The target is a BON domain-containing protein from Spirosoma, possibly just one domain of it. Its modelled site combines helices bearing charged and hydrophobic side chains with a neighbouring strand and loop.

Target sequence: MNSIPDEEQLKKNVEDRIREAILAIEPDAQVTVSVDMRTGKVVVEGADDDLVNRAIDSIPSSDSSDE

Starting antibody Fv: VH: QVQLKQSGPGLVQPGGSLSITCTVSGFSLSDYAVHWVRQSPGKGLEWLGVIFSSGGTTYNTPFTSRLSINKDNSKSQVFFKMNSLQSNDTAIYYCARGIDQYGLGMDYWGQGTLVTVSA VL: DIQMTQSPVILSVSPGERVSFSCRASQSVLDYLHWYQQRTNGSPRLLIKYISELASGIPSRFSGSGSGTDFTLSINSVESEDIADYYCQQGVFIPATFGAGTKLELK

Here is the predicted structure of the unmutated complex.
């Protein structure tokens, strides 16, 4: 709870989780994740669509074996 | 023990206003968000908005012009006010505690307040 | 708004049977998927948070699974106290949205 609105904090948390999932597949990726919290649209710069889809599909992963 | 207790039922004339007080115990409003949800036969469960621990609010778009949520942390009270009610606003209104600080899931719910908008 | 579609509308089972409830989101909601139980004249009660985490005080016969857009709530041996309506809810995109519910009844 700092100088940014709470809705923006949820947005940031979601964006961070997607970025972390991308980095789990491709550790050297240089990506910028932007999520529209009203539409659910995800835009990722710096990764192709296949990598992004694989990353998002790995969330959540309850298995210890794979993403 | 976490509890949310809501002020009693309401009968509202068309065009009138609704005020519900949600009094919480067992947790601090400085630590948890409080959400408002209504339930009606026509629309089922419908999320109306949230007041975050910071006091910031977010509303469901159709309600932005006529809904306000406020709180008083020292009194452990959350205040729900909606204006311009019509017959399709007849519903049971709930306050509910957020599971965590920023997500929109809810763990403990109030007992509900039946609001009837007379014809 | 993210649409949450539950099926079937009514489940009718005998005590002791395993039952499963389906919930589908119109797009990925990550792991922000929660399940609620509502008994007649009661308030909603959180059963499962974040797809598979049992809420406090919920019996272990309840379980949740799924990912992204397709989610399942299961009761491995239905008891009479489980007669209720069951709702899924996505809790990440604004507005939060609920499914229309599945009614569980006993034969």
């Amino acid at each position: 709870m700092n100088s940014i609105p709470d809705e923006e904090q949820l947005k940031k948390n979601v964006e961070d989780r997607i970025r972390e999932a991308i980095l789990a597949i491709e550790p050297d990726a240089q990506v910028t994740v932007s999520v529209d919290m009203r539409t659910g649209k995800v835009v990722v710069e710096g990764a192709d669509d296949d990598l992004v889809n694989r990353a998002i599909d790995s969330i959540p992963s309850s298995d210890s074996s794979d993403e | 023990q976490v509890q949310l207790k809501q002020s009693g039922p309401g009968l509202v004339q068309p065009g009138g206003s609704l005020s519900i007080t949600c009094t919480v115990s067992g947790f601090s409003l400085s630590d948890y968000a409080v959400h408002w949800v209504r339930q009606s036969p026509g629309k089922g469960l419908e999320w109306l908005g949230v007041i975050f621990s910071s006091g910031g609010t977010t509303y469901n778009t159709p309600f932005t012009s006529r809904l306000s949520i406020n709180k008083d942390n020292s009194k452990s009270q959350v205040f729900f006010k909606m204006n311009s009610l019509q017959s399709n606003d007849t519903a049971i209104y709930y306050c509910a505690r957020g599971i965590d600080q920023y997500g929109l899931g809810m763990d403990y719910w109030g007992q509900g307040t039946l609001v009837t908008v007379s014809a | 708004d993210i649409q949450m579609t539950q099926s079937p509308v009514i489940l009718s089972v005998s005590p002791g049977e395993r039952v499963s409830f389906s919930c589908r989101a119109s797009q990925s909601v990550l792991d922000y998927l929660h399940w609620y139980q509502q008994r007649t004249n009661g308030s909603p009660r959180l059963l499962i948070k974040y797809i598979s985490e049992l809420a406090s005080g919920i019996p272990s016969r309840f379980s949740g699974s799924g990912s992204g857009t397709d989610f399942t709530l299961s009761i491995n041996s239905v008891e009479s106290e489980d007669i209720a309506d069951y709702y899924c809810q996505q809790g990440v995109f604004i507005p939060a949205t609920f499914g229309a519910g599945t009614k569980l009844e006993l034969k």

All structures and binding outcomes here were predicted by computer rather than measured. Numbering is sequential along each chain, with binder residues marked VH or VL. Each trial altered the baseline, meaning the best design so far, and only improvements were carried forward.

In the first trial, introducing VL L30P+D31N+F93M greatly decreased predicted affinity. In the baseline, VL Leu30 lay against target Ile59, VL Asp31 formed a salt bridge with target Arg17, and VL Phe93 rested on target Met37 and Gly40. The variant could not be placed reliably, and no single change could be blamed.

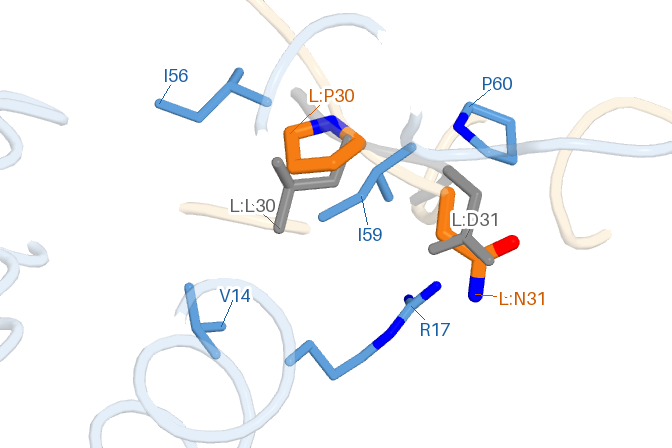
VL L30P+D31N is overlaid on the baseline pose near target Arg17 and Ile59, with old side chains gray, new ones orange and target residues blue. These views use one predicted model apiece and draw its polar contacts as dashes; the text counts only contacts that most of the models share.

The VH S53Q+G56D + VL D31S variant was predicted to bind about as tightly as the baseline. Neither VH position made much contact before or after. VL Ser31 replaced the salt bridge to target Arg17 with a hydrogen bond, suggesting that a neutral polar partner could suffice there.

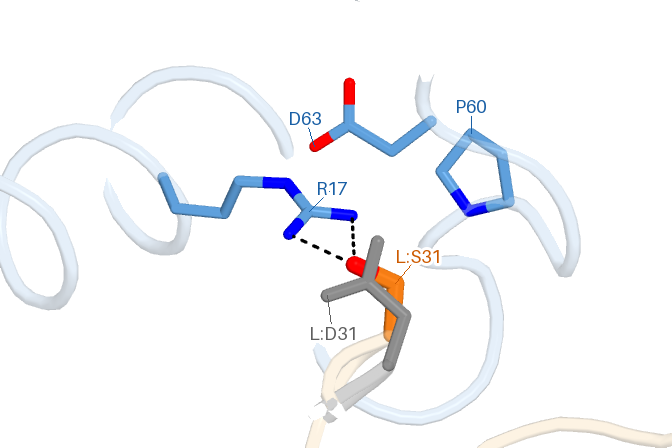
VL D31S is shown with target Arg17, Pro60 and Asp63.

With VH F52I+Y102V + VL F93A in place, the modelled target was engaged far worse than by the baseline. Three aromatic rings went at once: VH Phe52 from target Asp6, VH Tyr102 from target Asp6, Gln9 and Leu10, and VL Phe93 from target Met37 and Gly40. The smaller replacements may have covered too little surface, but there was no dependable structure to inspect.

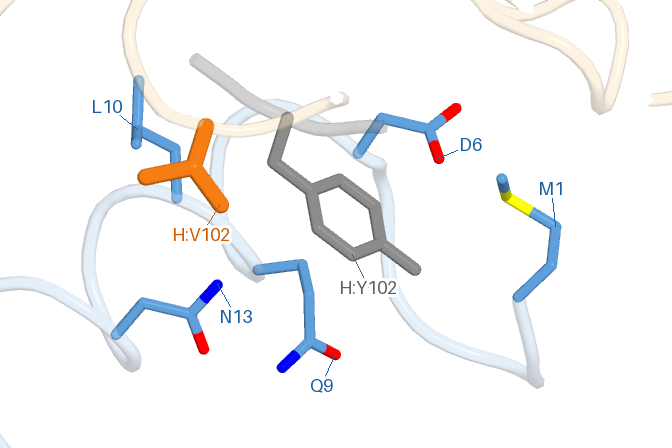
VH Y102V is overlaid on the baseline pose beside target Asp6, Gln9 and Leu10.

The VH S53G variant's predicted engagement remained roughly steady. Neither serine nor glycine held a consistent contact there. The hydrogen bond from VH Thr58 to target Glu7 disappeared, apparently at little cost.

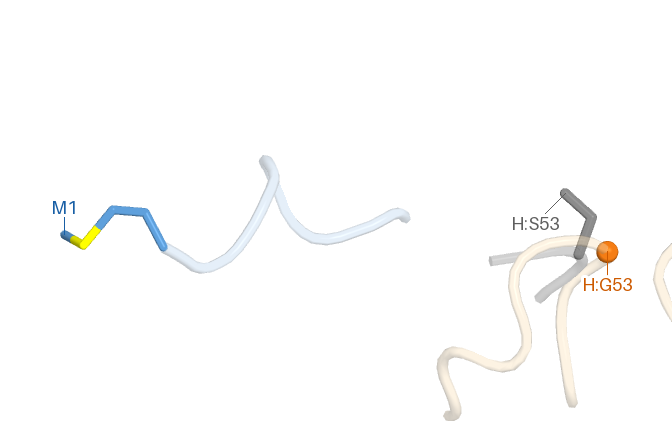
VH S53G is shown with target Met1.

The computed outcome for VH L104F + VL F93R+I94Q was a large loss against the baseline. VH Leu104 had touched target Leu10, while VL Phe93 and Ile94 had covered the loop around target Met37. Enlarging one hydrophobic side chain and making two others charged or polar plausibly spoiled this fit, although the variant's position was uncertain.

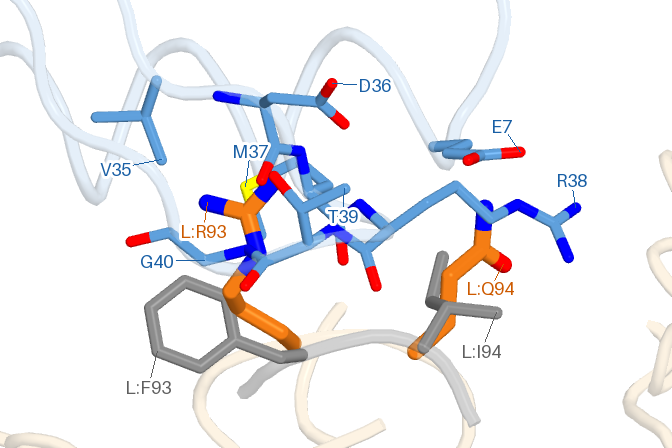
VL F93R+I94Q is overlaid on the baseline pose near target Glu7, Met37, Arg38 and Gly40.

Following VL I94R, the modelled complex showed severely impaired binding. Arginine preserved the backbone hydrogen bond with target Met37 and contact with target Glu7, but lost isoleucine's packing against target Arg38. A positive side chain probably made a poor neighbour for that arginine.

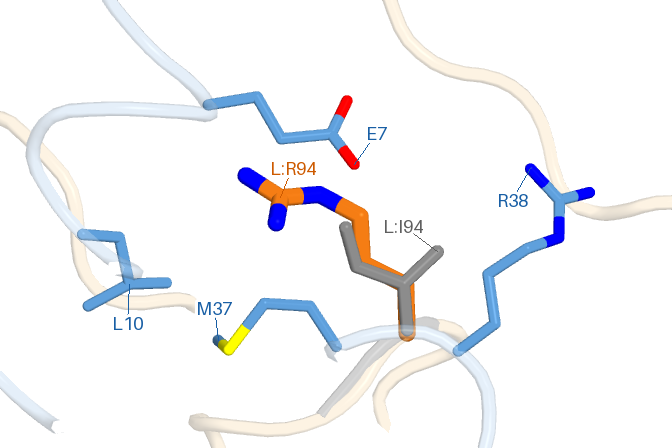
VL I94R is shown with target Glu7, Met37 and Arg38.

Introducing VH Y102F left predicted affinity essentially unchanged. Phenylalanine met target Asp6, Gln9 and Leu10 just as tyrosine had, implying that the hydroxyl contributed little.

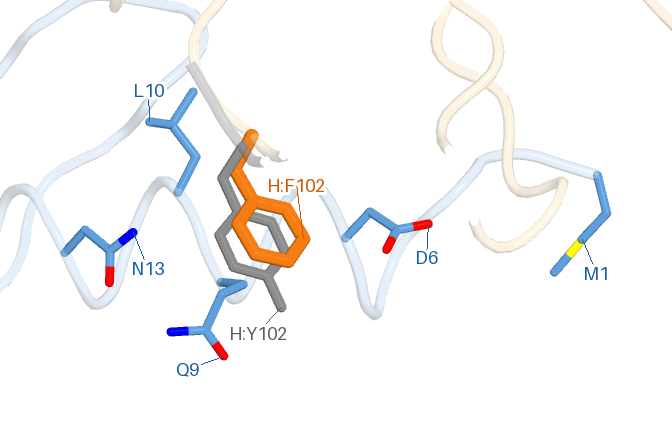
VH Y102F is shown with target Asp6, Gln9 and Leu10.

The VL L30K variant was predicted to bind much less tightly than the baseline. Leucine had made a hydrophobic contact with target Ile59, whereas lysine yielded no trustworthy arrangement. The cost of burying a charge against a nonpolar surface is a likely explanation.

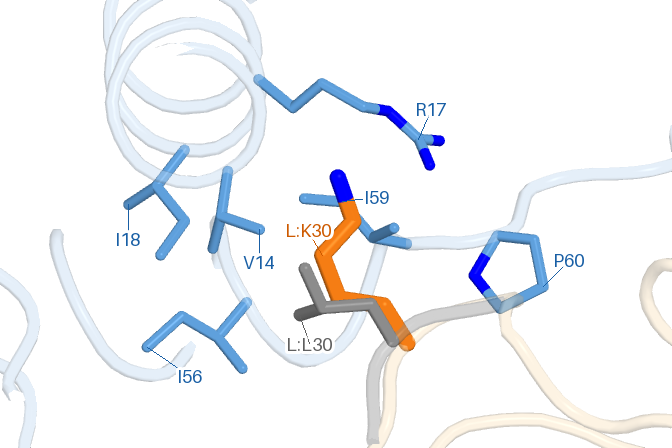
VL L30K is overlaid on the baseline pose near target Arg17, Ile18 and Ile59.

With VH T58P in place, predicted engagement was about as good as the baseline's. Proline gave up threonine's hydrogen bond to target Glu7 and only grazed target Glu7 and Arg38. A new backbone hydrogen bond between VH Ser54 and target Asp6 may have compensated.

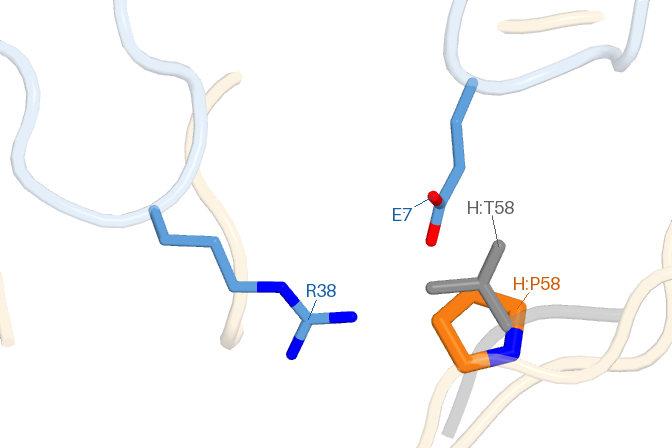
VH T58P is shown with target Glu7 and Arg38.

The computed outcome for VH F52Q+G56R+Y102H was a loss. VH Gln52 still met target Asp6, and VH Arg56 added packing against target Pro5 and Asp6. However, VH His102 merely brushed the helix that tyrosine had covered, and VH Thr58 lost its bond to target Glu7. The three changes' effects could not be separated.

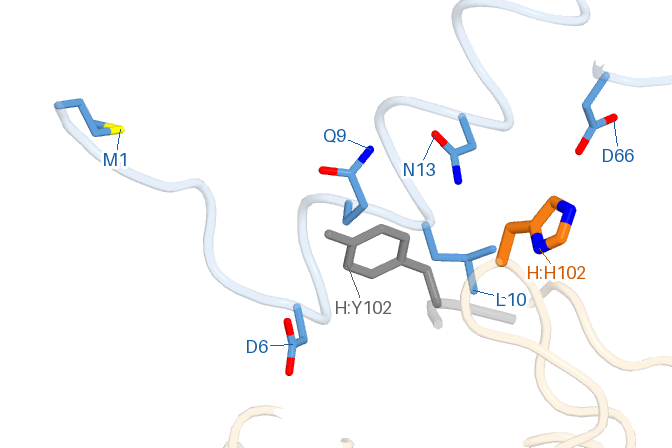
VH Y102H is shown with target Asp6, Gln9, Leu10 and Asn13.

Following VH Y102E, the modelled complex showed improved binding, and this variant became the baseline. Glutamate surrendered tyrosine's packing and only skimmed target Leu10 and Asn13, so its own contacts did not explain the gain. Elsewhere, VH Phe52 reached target Leu10 and VL Val92 met target Val14, hinting that neighbouring residues settled more favourably.

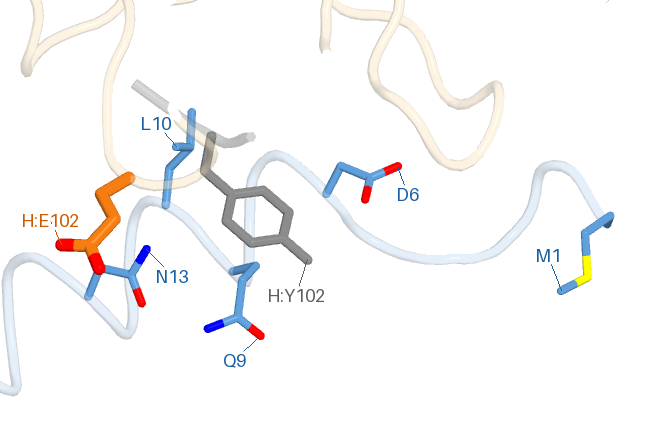
VH Y102E is shown with target Asp6, Gln9, Leu10 and Asn13.

Introducing VH M106I into this new baseline left predicted affinity about the same. Both side chains are hydrophobic, and neither made lasting contact with the target.

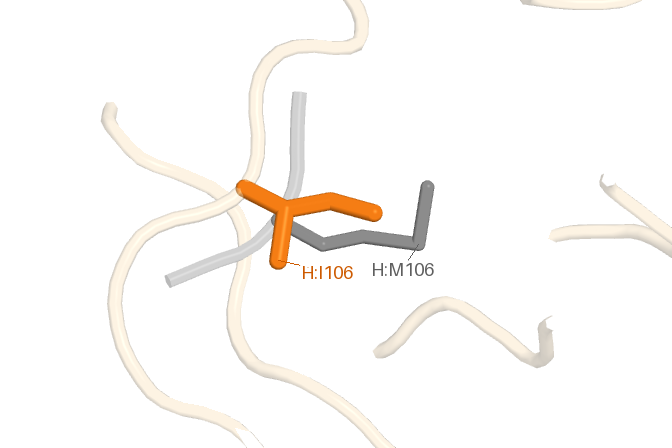
VH M106I is shown with no target residue near enough to draw.

The VL I51W variant was predicted to bind roughly as tightly as the baseline. Tryptophan kept isoleucine's contact with target Pro60 and extended to target Ser61, while VL Asp31 lost contact with that proline. These shifts may have cancelled out.

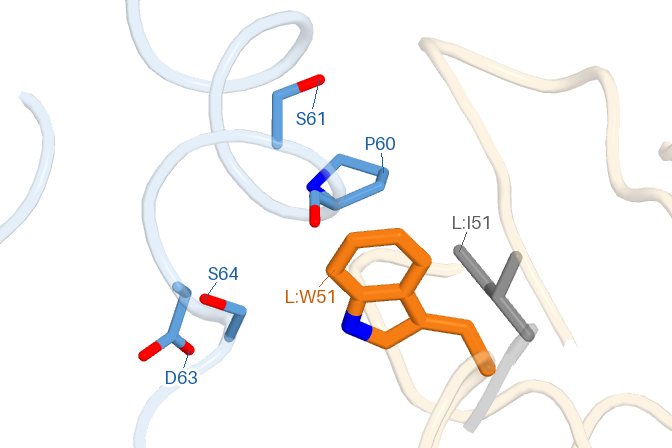
VL I51W is shown with target Pro60 and Ser61.

With VL I94D in place, modelled engagement was far worse than the baseline's. Aspartate retained the backbone bond to target Met37 and formed a salt bridge with target Arg38, but put negative charge beside target Glu7. Other contacts vanished, including a backbone hydrogen bond between VH Tyr59 and target Arg38. Taken with VL I94R, this suggested that a position flanked by opposite charges suited hydrophobic packing better than either charge.

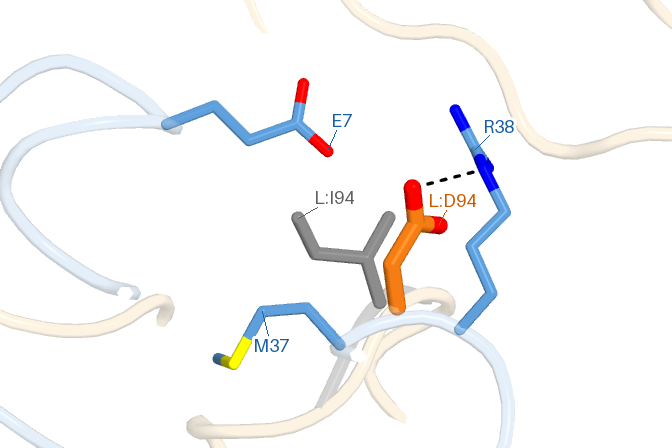
VL I94D is shown with target Glu7, Met37 and Arg38.

The VH T58M + VL V92F+I94W variant's predicted engagement faded sharply. Methionine could not supply threonine's hydrogen bond to target Glu7, and large rings replaced the compact VL side chains against target Val14, Glu7 and Arg38. Crowding was plausible, but no reliable complex emerged to confirm it.

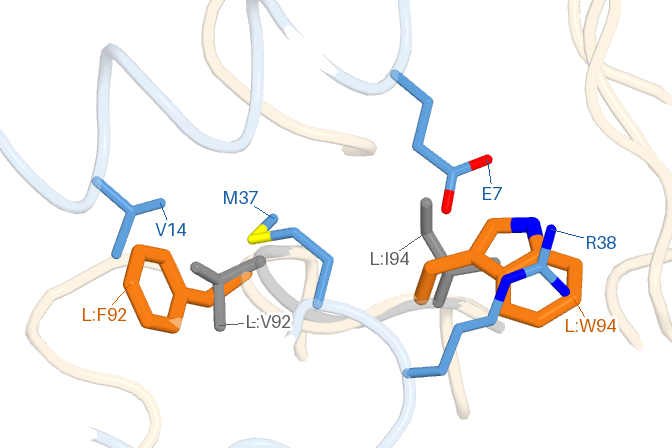
VL V92F+I94W is overlaid on the baseline pose near target Glu7, Val14, Met37 and Arg38.

The computed outcome for VH A33M + VL E53Q+V92A was a gain, and all three changes entered the baseline. The first two positions had no consistent target contact before or after, and VL Ala92 loosened valine's contact with target Val14. Meanwhile, VL Leu30 reached target Ile18, VL Phe93 reached target Val35, and VH Glu102 gained a backbone hydrogen bond to target Asn13. The smaller alanine may have let its neighbours approach, although no change was tested alone.

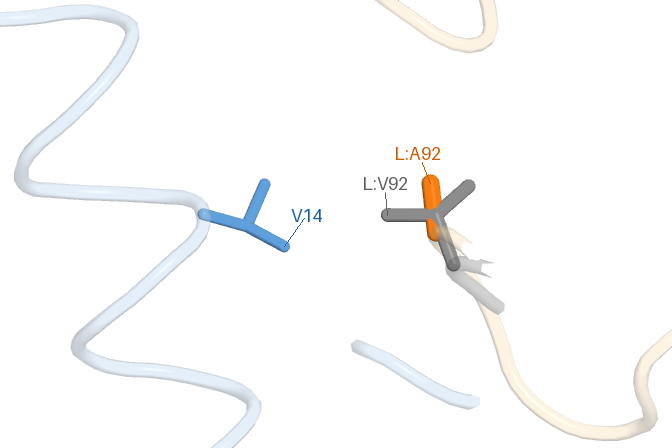
VL V92A is shown with target Val14.

Following VH E102L+G103D + VL F93L, the modelled complex showed greatly impaired binding. VH Leu102 kept the backbone bond to target Asn13, and VH Asp103, like glycine, scarcely met target Leu10. VL Leu93 still touched target Met37 and Gly40 but no longer Val35. The binder also shifted, and VH Tyr59 lost its bond to target Arg38. Losing the ring, removing the glutamate or replacing a flexible glycine could each have contributed.

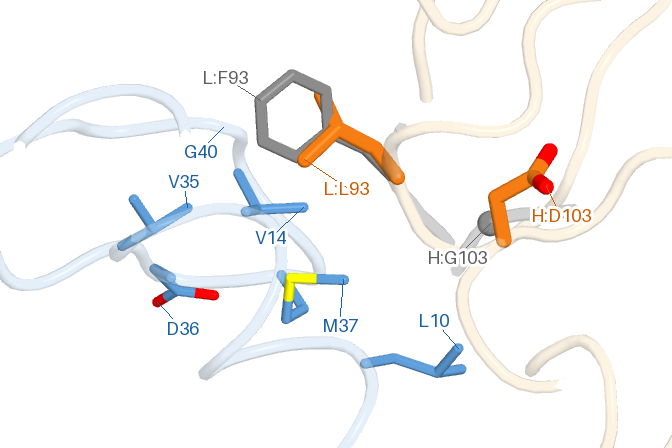
VH G103D + VL F93L is shown with target Leu10, Val35, Met37 and Gly40.

The best design overall carried VH A33M+Y102E + VL E53Q+V92A and was predicted to bind far better than the start, with a confidently modelled interface.

Final sequence: VH: QVQLKQSGPGLVQPGGSLSITCTVSGFSLSDYMVHWVRQSPGKGLEWLGVIFSSGGTTYNTPFTSRLSINKDNSKSQVFFKMNSLQSNDTAIYYCARGIDQEGLGMDYWGQGTLVTVSA VL: DIQMTQSPVILSVSPGERVSFSCRASQSVLDYLHWYQQRTNGSPRLLIKYISQLASGIPSRFSGSGSGTDFTLSINSVESEDIADYYCQQGAFIPATFGAGTKLELK

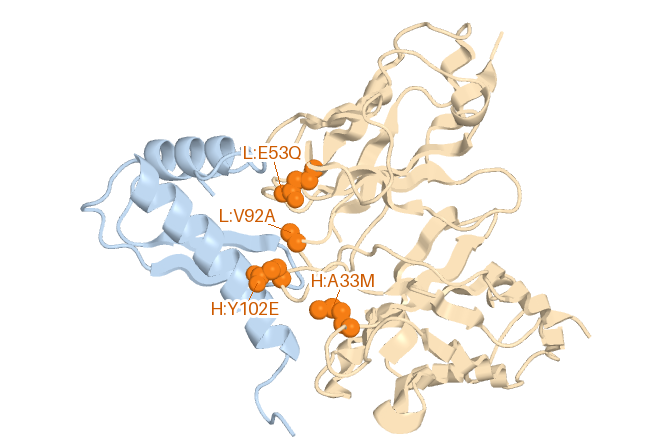
The whole final complex is shown with the target pale blue, the binder pale orange and side chains differing from the start as orange spheres.

Against this target, the predictions favoured hydrophobic VL contacts: Leu30 against target Ile18 and Ile59, and Ile94 against target Glu7, Met37 and Arg38. An aromatic VL Phe93 over target Val35, Met37 and Gly40 also appeared valuable, though it was only replaced alongside other changes. VH Phe52 and Leu104 covered target Leu10. Around them, VH residues hydrogen-bonded to target Asp6, Glu7, Asn13 and Arg38, while a polar side chain at VL 31 met target Arg17.

The predictions also preferred glutamate to an aromatic ring at VH 102 and, less certainly, a small residue at VL 92 together with VH Met33 and VL Gln53. They argued most clearly against lysine at VL 30 and either charge at VL 94, even one offering a salt bridge, and more tentatively against bulky rings at VL 92 and 94.